Antibody variants against a polymerase beta nucleotidyltransferase domain-containing protein

The surface covered by the binder consisted of a helix bearing both basic and nonpolar side chains, the loop that follows it, and part of another helix near the N terminus. It belonged to a bacterial polymerase beta nucleotidyltransferase domain-containing protein, and the binder was an antibody Fv of 234 residues.

Target sequence: MTCKLSINEKNMIKKRIKDILSSEEEVQKIVVFGSFLESDMPNDIDIAVFQNSSNDYLPLSMKYRRLLRGLLPTIPYDIVPIHFYAKGSFLEHIKTGDIIFER

Starting Fv: VH: QVQLVQSGAEVKKPGASVKVSCKGSGYTFTLFFMHWVRQAPGQRLEWIGEILPGDSSTKYNQKFKGRVTLTVDISASTAYMELSSLRSEDTAVYYCARDELIGNQYVFAVIWGQGTLVTVSS VL: DVVMTQSPLSLPVTPGEPASISCRSSQSFSDGVFVEAINWYLQKPGQSPQLLIYGVSNRFSGVPDRFSGSGSGTDFTLKISRVEAEDVGVYYCMQDNESPATFGQGTKVEIK

The two are predicted to dock like this:
Amino acid sequence: MTCKLSINEKNMIKKRIKDILSSEEEVQKIVVFGSFLESDMPNDIDIAVFQNSSNDYLPLSMKYRRLLRGLLPTIPYDIVPIHFYAKGSFLEHIKTGDIIFER
Amino acid sequence: QVQLVQSGAEVKKPGASVKVSCKGSGYTFTLFFMHWVRQAPGQRLEWIGEILPGDSSTKYNQKFKGRVTLTVDISASTAYMELSSLRSEDTAVYYCARDELIGNQYVFAVIWGQGTLVTVSS
Amino acid sequence: DVVMTQSPLSLPVTPGEPASISCRSSQSFSDGVFVEAINWYLQKPGQSPQLLIYGVSNRFSGVPDRFSGSGSGTDFTLKISRVEAEDVGVYYCMQDNESPATFGQGTKVEIK
């Protein structure tokens, strides 16, 4: 189910994501991308988390999801942990996103 | 079937340490946060801390003033809680508990171990 | 730390009658875009806690529909529409919105 989000609500969501995830030592940059930026009724919240740990993708994804518990559960969010030096065409969508945190 | 099985009861003297184990089975051990929660006789439940086995990240309740250490042995699918500088007030049943993912939402402490009684007496 | 205060602490009930347990937090979790992480647990005599309600009002799988949760802000309620003998034990509310996670004092429900 999608919800209409005001600019203020979007800013509160971005700030909360930043505050929670940036406290993790491995996190280097956080980017919000996709429909959340362009629609007042986004289907989901896409979050790229650039990080420099040696941990596997799935444990990191589940950790960040757990840390964001309670953040607007009526809109699903997708968390994509990305190794800081990763390459690939999937990064093109992320490059146009909103950088909400960078060390 | 998801199960958490804890080590047996312990009797300790003040100043000693105790290490309680919690073996998880029936799930992928590295993917779920494990919590430790205690209950002193007649008292409320009290959160001690959490660990994510997949990256060993931890968070602790400040009340324990650095006396608690949470660790894991991934090859044994076992989490450990070590509490040092024991006091009589630390007499309690200690539980491990695992989060569950329900839909797209993590829910705190859904699967619980059977509890481990730690008695601290002089 | 967020303090969770339950009322009553002791609740003798007659089977078949309703029961209601109140839980109040020392601070509000509601801000219009975030959901309260308020859970209710039952600890039956000699057992580990078991989850009944999560996220204020969501019934966990296998929990009878006579259990319901409600509330917002600082005030939360667990209701049992018709108490059964198997419902005896200590009920705890807890919050997981702010670290550390904290529990209420417990409400002992017993048959009178």
């Amino acid at each position: 189910m999608t919800c209409k989000l005001s600019i203020n609500e979007k800013n509160m969501i971005k700030k909360r994501i930043k505050d929670i995830l940036s406290s993790e030592e491995e996190v280097q940059k956080i980017v919000v991308f996709g429909s959340f930026l362009e629609s007042d009724m986004p289907n989901d919240i896409d979050i790229a988390v650039f990080q420099n740990s040696s941990n596997d993708y799935l444990p990191l994804s589940m950790k960040y999801r757990r840390l964001l518990r309670g953040l607007l559960p009526t809109i699903p969010y997708d968390i994509v942990p990305i190794h800081f030096y990763a390459k690939g065409s999937f990064l093109e969508h992320i490059k146009t996103g909103d950088i909400i945190f960078e060390r | 079937q998801v199960q958490l099985v804890q080590s047996g009861a312990e009797v300790k003297k003040p100043g000693a340490s105790v290490k309680v184990s919690c073996k998880g089975s029936g799930y992928t051990f590295t993917l779920f946060f494990m919590h430790w929660v205690r209950q002193a006789p007649g008292q409320r439940l009290e959160w001690i801390g959490e660990i994510l086995p997949g990256d060993s990240s931890t968070k602790y309740n400040q009340k324990f003033k650095g006396r608690v250490t949470l660790t894991v042995d991934i090859s044994a699918s076992t989490a450990y809680m070590e509490l040092s500088s024991l006091r009589s007030e630390d007499t309690a049943v200690y539980y491990c508990a695992r989060d569950e993912l329900i839909g797209n939402q993590y829910v705190f402490a859904v699967i619980w171990g059977q509890g481990t009684l730690v008695t601290v007496s002089s | 730390d967020v303090v969770m205060t339950q009322s009553p602490l002791s609740l003798p009930v007659t089977p078949g009658e309703p029961a209601s347990i109140s839980c109040r937090s020392s601070q509000s979790f509601s801000d219009g875009v975030f959901v309260e992480a308020i859970n209710w647990y039952l600890q039956k005599p000699g057992q580990s806690p078991q989850l009944l309600i999560y996220g204020v009002s969501n019934r966990f799988s296998g929990v009878p529909d006579r259990f319901s949760g409600s509330g917002s802000g600082t005030d939360f309620t667990l209701k049992i529409s018709r108490v059964e003998a198997e419902d005896v034990g200590v009920y705890y509310c807890m919050q997981d919105n702010e670290s550390p996670a904290t529990f209420g004092q417990g409400t002992k429900v017993e048959i009178k």

All structures and changes in binding were computed, and none was measured. Binder residues carry HC for the heavy chain or LC for the light chain, while unprefixed residues belong to the target. Numbering is sequential along each chain.

At the start, the HC loops lay along the target helix from L58 to R66. CDR-L3 met R69, and CDR-L1 spanned the loop from G70 to P73 and the helix from E9 to R16. Each variant added one mutation to the incumbent, the best design up to that point, and was compared with it.

HC Y106→W removed the hydroxyl from a CDR-H3 ring that rested against M62, R65 and R66. Benchmarked against the starting design, the variant ranked higher for predicted binding and became the incumbent. Phenylalanine kept the same partners, while HC L101 reached M62 and the HC N104 backbone gained a hydrogen bond to R65. Methionine and the aliphatic stems of arginines suit a nonpolar ring, so the hydroxyl may have been costly to bury.

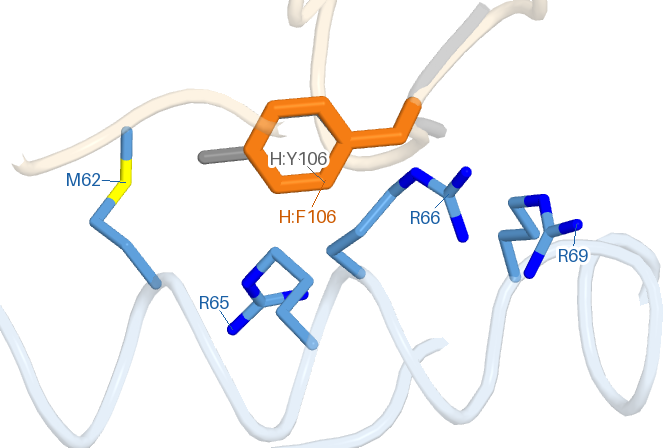
HC Y106→F with M62, R65, R66 and R69, showing the old side chain in gray, the new one in orange and target residues in blue. Here and below, any dashes link polar atoms that lie close in one sampled model; the text counts only contacts that most of the models share.

HC D99→E lengthened a CDR-H3 acid that lay against R66 and formed a salt bridge with it. Binding was assessed as far weaker than the incumbent's in the model, and the mutation was dropped. The salt bridge survived and LC F34 reached I13, but HC L101 left M62 and HC N104 lost a hydrogen bond to R65. Fitting the extra methylene probably displaced the rest of the loop.

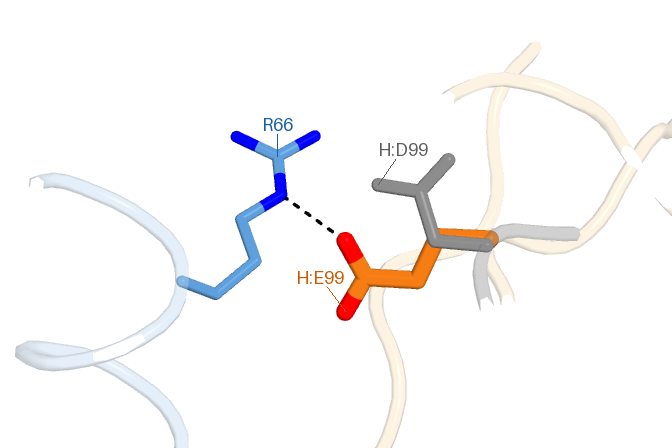
HC D99→E beside target R66.

HC H35→Y replaced a CDR-H1 histidine that was hydrogen-bonded to R66. With this mutation the complex was predicted to form less readily, so the incumbent stayed. Tyrosine leaned on R69 and made no bond to R66. HC L101 also lost M62, and the backbone hydrogen bond between LC V35 and G70 disappeared, suggesting that the larger ring disturbed the seating of both chains.

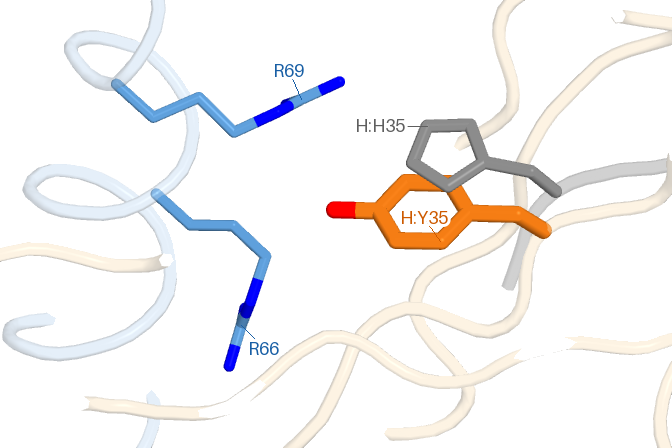
HC H35→Y with target R66 and R69.

HC L31→H put a polar ring in place of a CDR-H1 leucine that touched L58 and P59. The variant ranked below the incumbent for predicted binding and was set aside. Histidine kept those partners and added M62, and LC D96 gained interactions with R66 and R69, but HC F32 lost M62 and LC V33 lost E9. The nonpolar start of this helix probably suited leucine better.

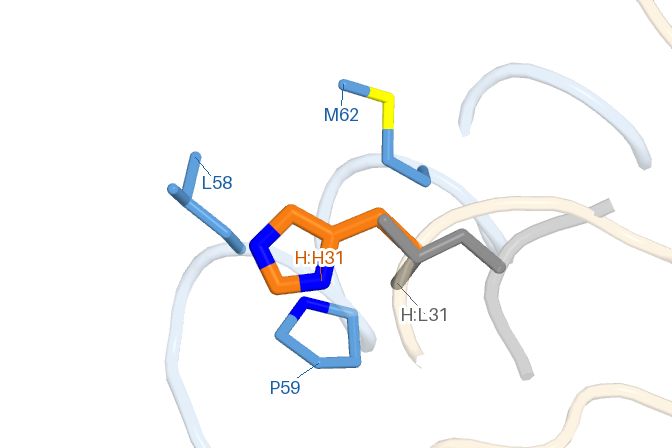
HC L31→H near target L58, P59 and M62.

LC F34→D introduced an acid where a CDR-L1 ring sat among M12, R16 and L71. Its computed binding was much weaker than that of the incumbent, and phenylalanine was retained. Aspartate formed a salt bridge with R16 but gave up M12 and L71. The ion pair apparently could not repay the loss of hydrophobic burial between the target's helix and loop.

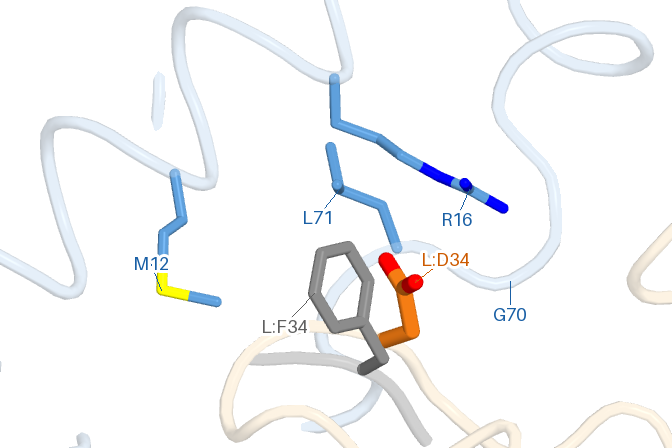
LC F34→D among target M12, R16, G70 and L71.

HC Q105→P changed a CDR-H3 glutamine that only grazed P73. The complex was expected to form less readily, and proline was not kept. It settled against R69, with new contacts elsewhere that included HC N104 with Y77. These gains did not explain the result. Proline restricts the backbone and removes its amide hydrogen, which may have strained the loop.

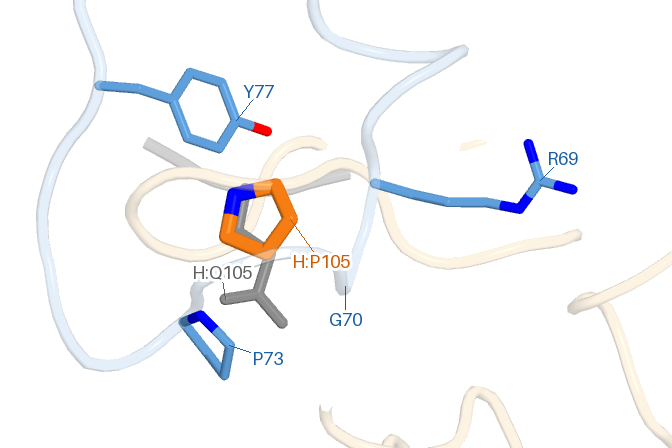
HC Q105→P with target R69, G70, P73 and Y77.

HC L31→N exchanged the leucine on L58 and P59 for a small amide. Set against the incumbent, the variant ranked lower for predicted binding and was discarded. Asparagine hardly reached L58, P59 or M62. Although LC D96 gained polar contacts, the hydrogen bonds from HC H35 to R66 and HC N104 to R65 were lost. Together with the histidine result, this suggested that the patch needed a nonpolar partner.

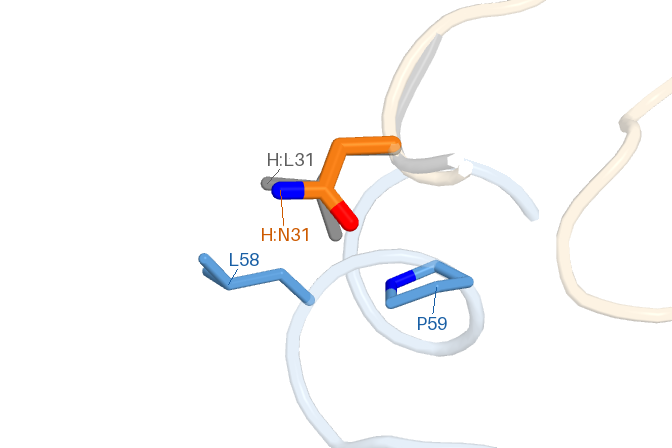
HC L31→N near target L58 and P59, with the old binder superimposed on the new pose.

HC D99→A removed the carboxylate paired with R66. Modelled binding was weaker than the incumbent's, so aspartate stayed. Alanine had no persistent target contact, HC H35 lost its bond to R66, and HC F106 left R65. New packing by HC F33, HC L52 and HC L101 apparently did not make up for the missing charge. The penalty was smaller than with glutamate, perhaps because a gap was easier to accommodate than extra length.

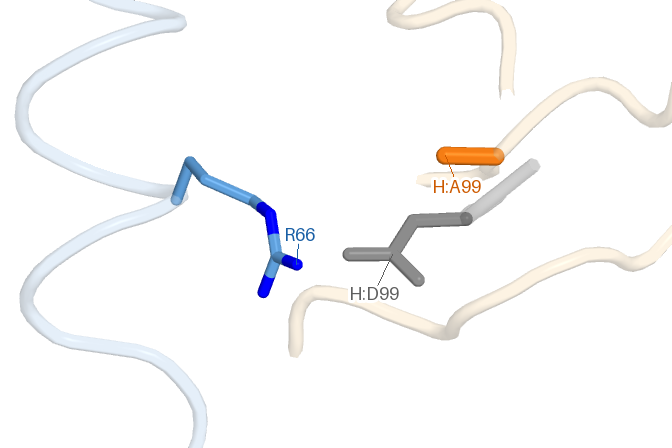
HC D99→A beside target R66.

LC V33→L enlarged a CDR-L1 side chain in contact with E9 and I13. The complex was predicted to form about as readily as before, and the incumbent stood. Leucine kept E9 and traded I13 for M12 and L72, probably an even exchange of nonpolar surface.

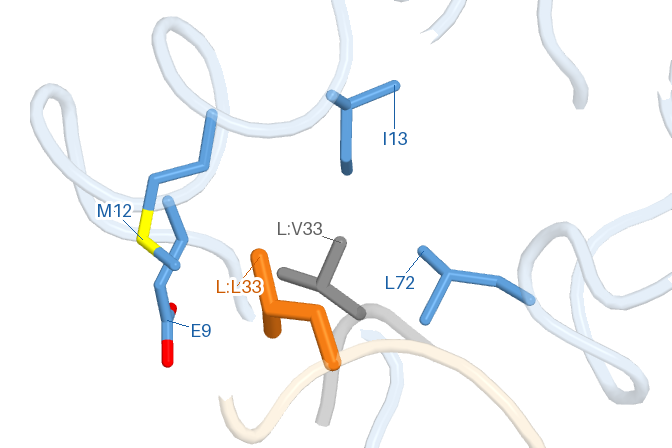
LC V33→L with target E9, M12, I13 and L72.

HC F106→W widened the ring lying on M62, R65 and R66. The variant ranked about level with the incumbent for predicted binding and was not adopted. Tryptophan kept these partners and reached R69, but HC F32 and HC L101 lost M62, and the HC N104 backbone lost its bond to R65. What the larger ring added seemed to be offset by what its neighbours gave up.

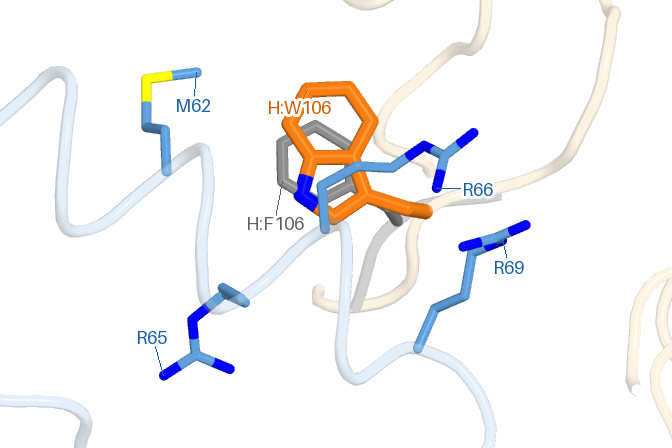
HC F106→W with target M62, R65, R66 and R69.

HC L101→E placed a charge on a CDR-H3 position that touched M62. Computed binding was on par with that of the incumbent, which remained in place. Glutamate left M62 for a salt bridge with R65, while HC N104 lost a hydrogen bond to that arginine. The position appeared able to serve either the methionine or the arginine, with little difference overall.

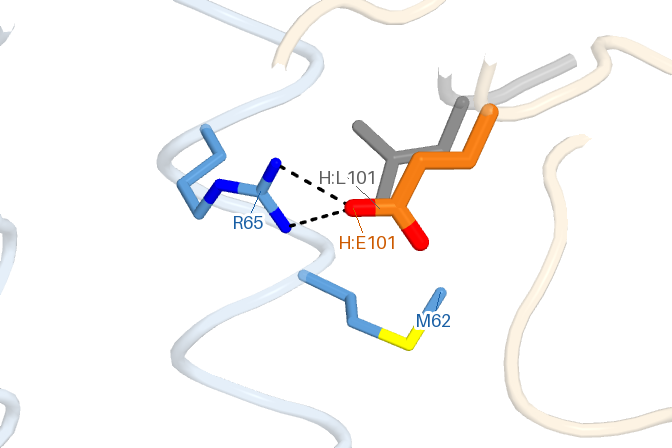
HC L101→E near target M62 and R65.

HC F32→R swapped a CDR-H1 ring resting on M62 for a flexible cation. The complex was expected to form about as readily, and the mutation was not carried forward. Arginine only brushed M62, and the contacts of HC H35 and HC D99 with R66 thinned. Gains elsewhere may have compensated, among them HC L52 against P59 and a salt bridge from HC K59 to E24.

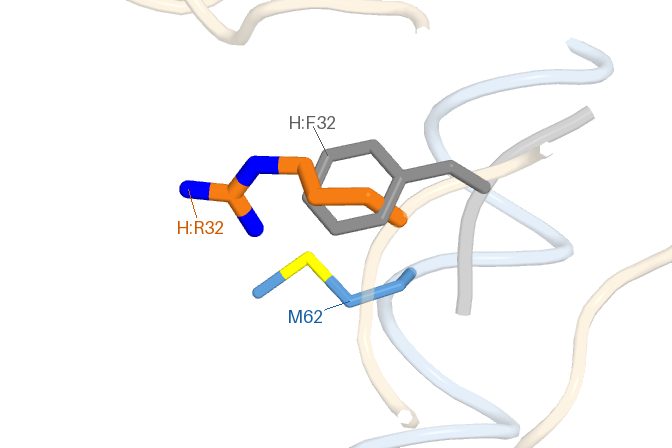
HC F32→R beside target M62.

LC V35→W enlarged a CDR-L1 residue that touched P73 and shared a backbone hydrogen bond with G70. Benchmarked against the incumbent, the variant ranked higher for predicted binding and replaced it. Tryptophan preserved the bond and lay over G70 as well as P73. LC F34 also reached I13, and LC D96 gained a backbone hydrogen bond with R69. Glycine leaves the target backbone exposed, and the flat indole probably covered it better than valine could.

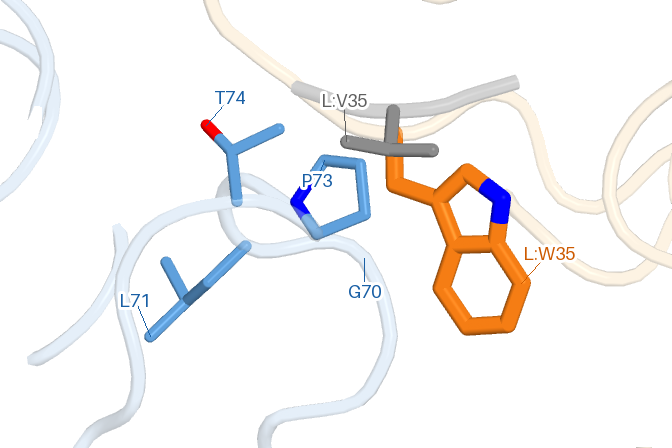
LC V35→W with target G70, L71, P73 and T74.

HC F32→L substituted a branched aliphatic side chain for the ring on M62. Predicted binding was far weaker than that of the new incumbent, and the mutation was rejected. Leucine made only marginal contact with M62, although HC L101 reached R65 and LC D96 paired with R66. The contacts did not explain so large a drop, since arginine had also withdrawn from M62, in the previous incumbent, with no clear penalty.

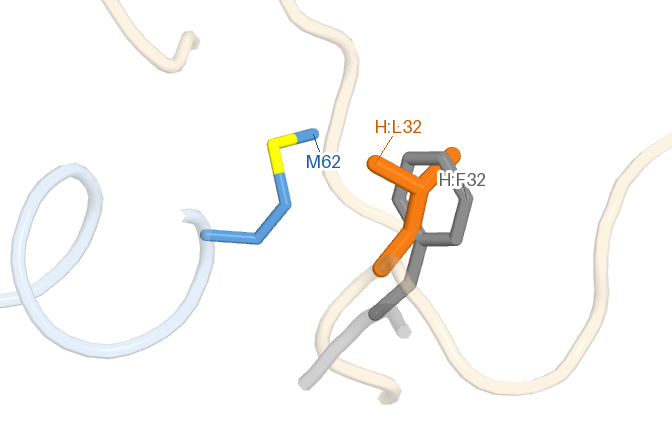
HC F32→L beside target M62.

HC L52→F put a ring at a CDR-H2 position that lay against K63. With this mutation the complex was predicted to form more readily, and the variant became the incumbent. Phenylalanine spanned P59 and K63, one helical turn apart, while HC F33 reached L67 and HC D55 closed against K63. The likely benefit was a broader nonpolar face over the proline ring and the lysine stem.

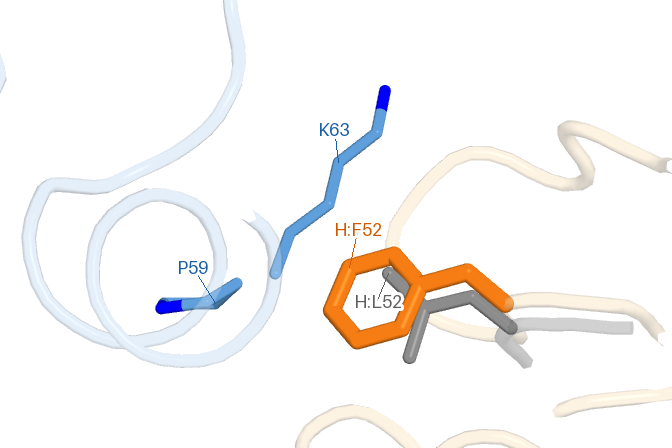
HC L52→F near target P59 and K63.

HC F33→N replaced a CDR-H1 ring nestled against K63, R66 and L67. The variant ranked far below the incumbent for predicted binding and was dropped. Asparagine touched and hydrogen-bonded to R66 but lost K63 and L67. R66 in turn lost its hydrogen bond with HC H35 and its salt bridge with HC D99. Besides covering the helix, the ring had probably held the arginine in position for those partners.

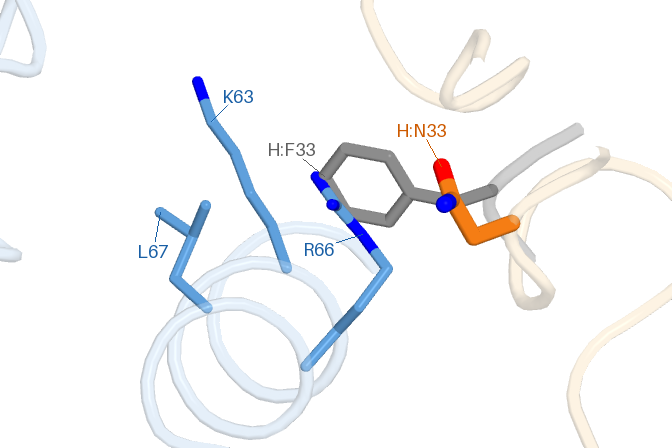
HC F33→N with target K63, R66 and L67.

HC Q105→V removed an amide that, in this incumbent, was hydrogen-bonded to the backbone of G70 and L72. Modelled binding was comparable to the incumbent's, and glutamine stayed. Valine rested on G70, and LC W35 lost its backbone bond to that glycine. A new salt bridge from LC D31 to R16, along with LC V33 and LC F34 reaching L72, may have balanced the losses.

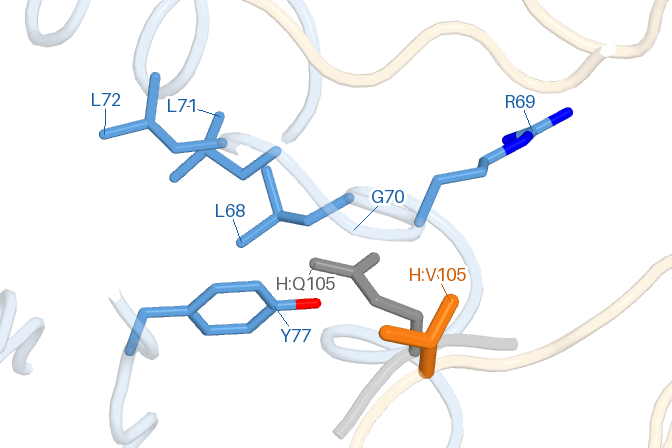
HC Q105→V with target L68 through L72 and Y77.

HC F52→Y added a hydroxyl to the ring covering P59 and K63. The complex was expected to form about as readily, leaving the incumbent unchanged. Tyrosine kept both contacts and hydrogen-bonded to the P59 backbone. That bond may only have repaid the cost of taking the hydroxyl out of water.

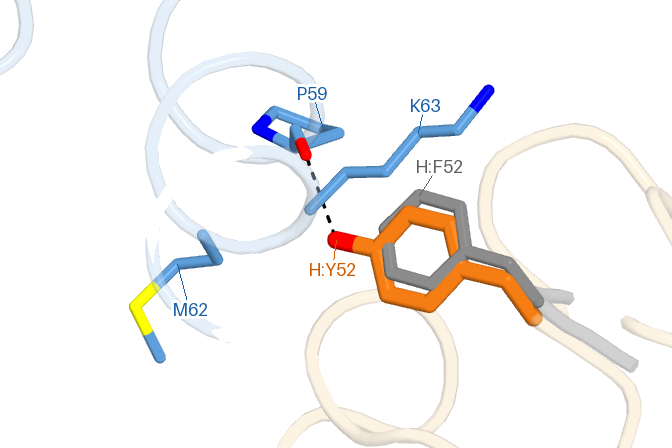
HC F52→Y near target P59, M62 and K63.

The best design overall carried HC Y106→F, LC V35→W and HC L52→F. It ranked far above the start for predicted binding, and its interface was modelled with confidence.

Final Fv: VH: QVQLVQSGAEVKKPGASVKVSCKGSGYTFTLFFMHWVRQAPGQRLEWIGEIFPGDSSTKYNQKFKGRVTLTVDISASTAYMELSSLRSEDTAVYYCARDELIGNQFVFAVIWGQGTLVTVSS VL: DVVMTQSPLSLPVTPGEPASISCRSSQSFSDGVFWEAINWYLQKPGQSPQLLIYGVSNRFSGVPDRFSGSGSGTDFTLKISRVEAEDVGVYYCMQDNESPATFGQGTKVEIK

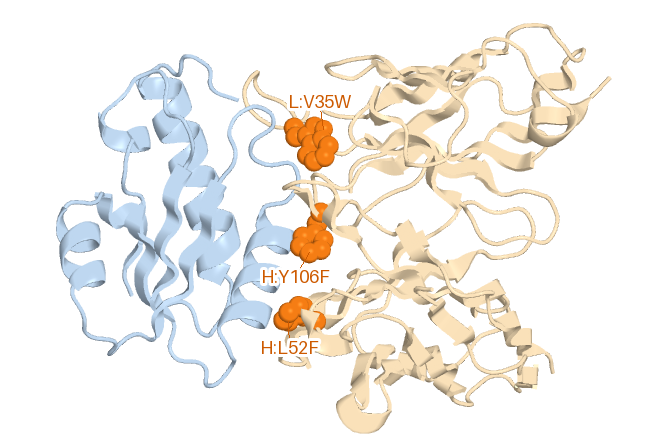
The whole final complex, with the target in pale blue, the binder in pale orange and the side chains that differ from the start as orange spheres.

The predictions favored a closely fitted polar site for R66, surrounded by nonpolar side chains. The arginine was held by HC D99, HC H35 and the unvaried HC E50, with the ring of HC F33 alongside. Along the same helix, the preferred residues were leucine at HC 31, phenylalanine or tyrosine at HC 52, and phenylalanine or tryptophan at HC 106. In CDR-L1, the models favored phenylalanine at LC 34, between the N-terminal helix and L71, and tryptophan at LC 35, over G70 and P73.

There was room for leucine at LC 33, glutamate at HC 101, valine at HC 105 and arginine at HC 32, though none brought a predicted gain. The models argued against lengthening or removing the acid at HC 99, and against tyrosine at HC 35, proline at HC 105 and leucine at HC 32. They also disfavored the polar replacements tried at HC 31, HC 33 and LC 34. At the last two, a new hydrogen bond or salt bridge to a target arginine was predicted to be a poor exchange for an aromatic ring.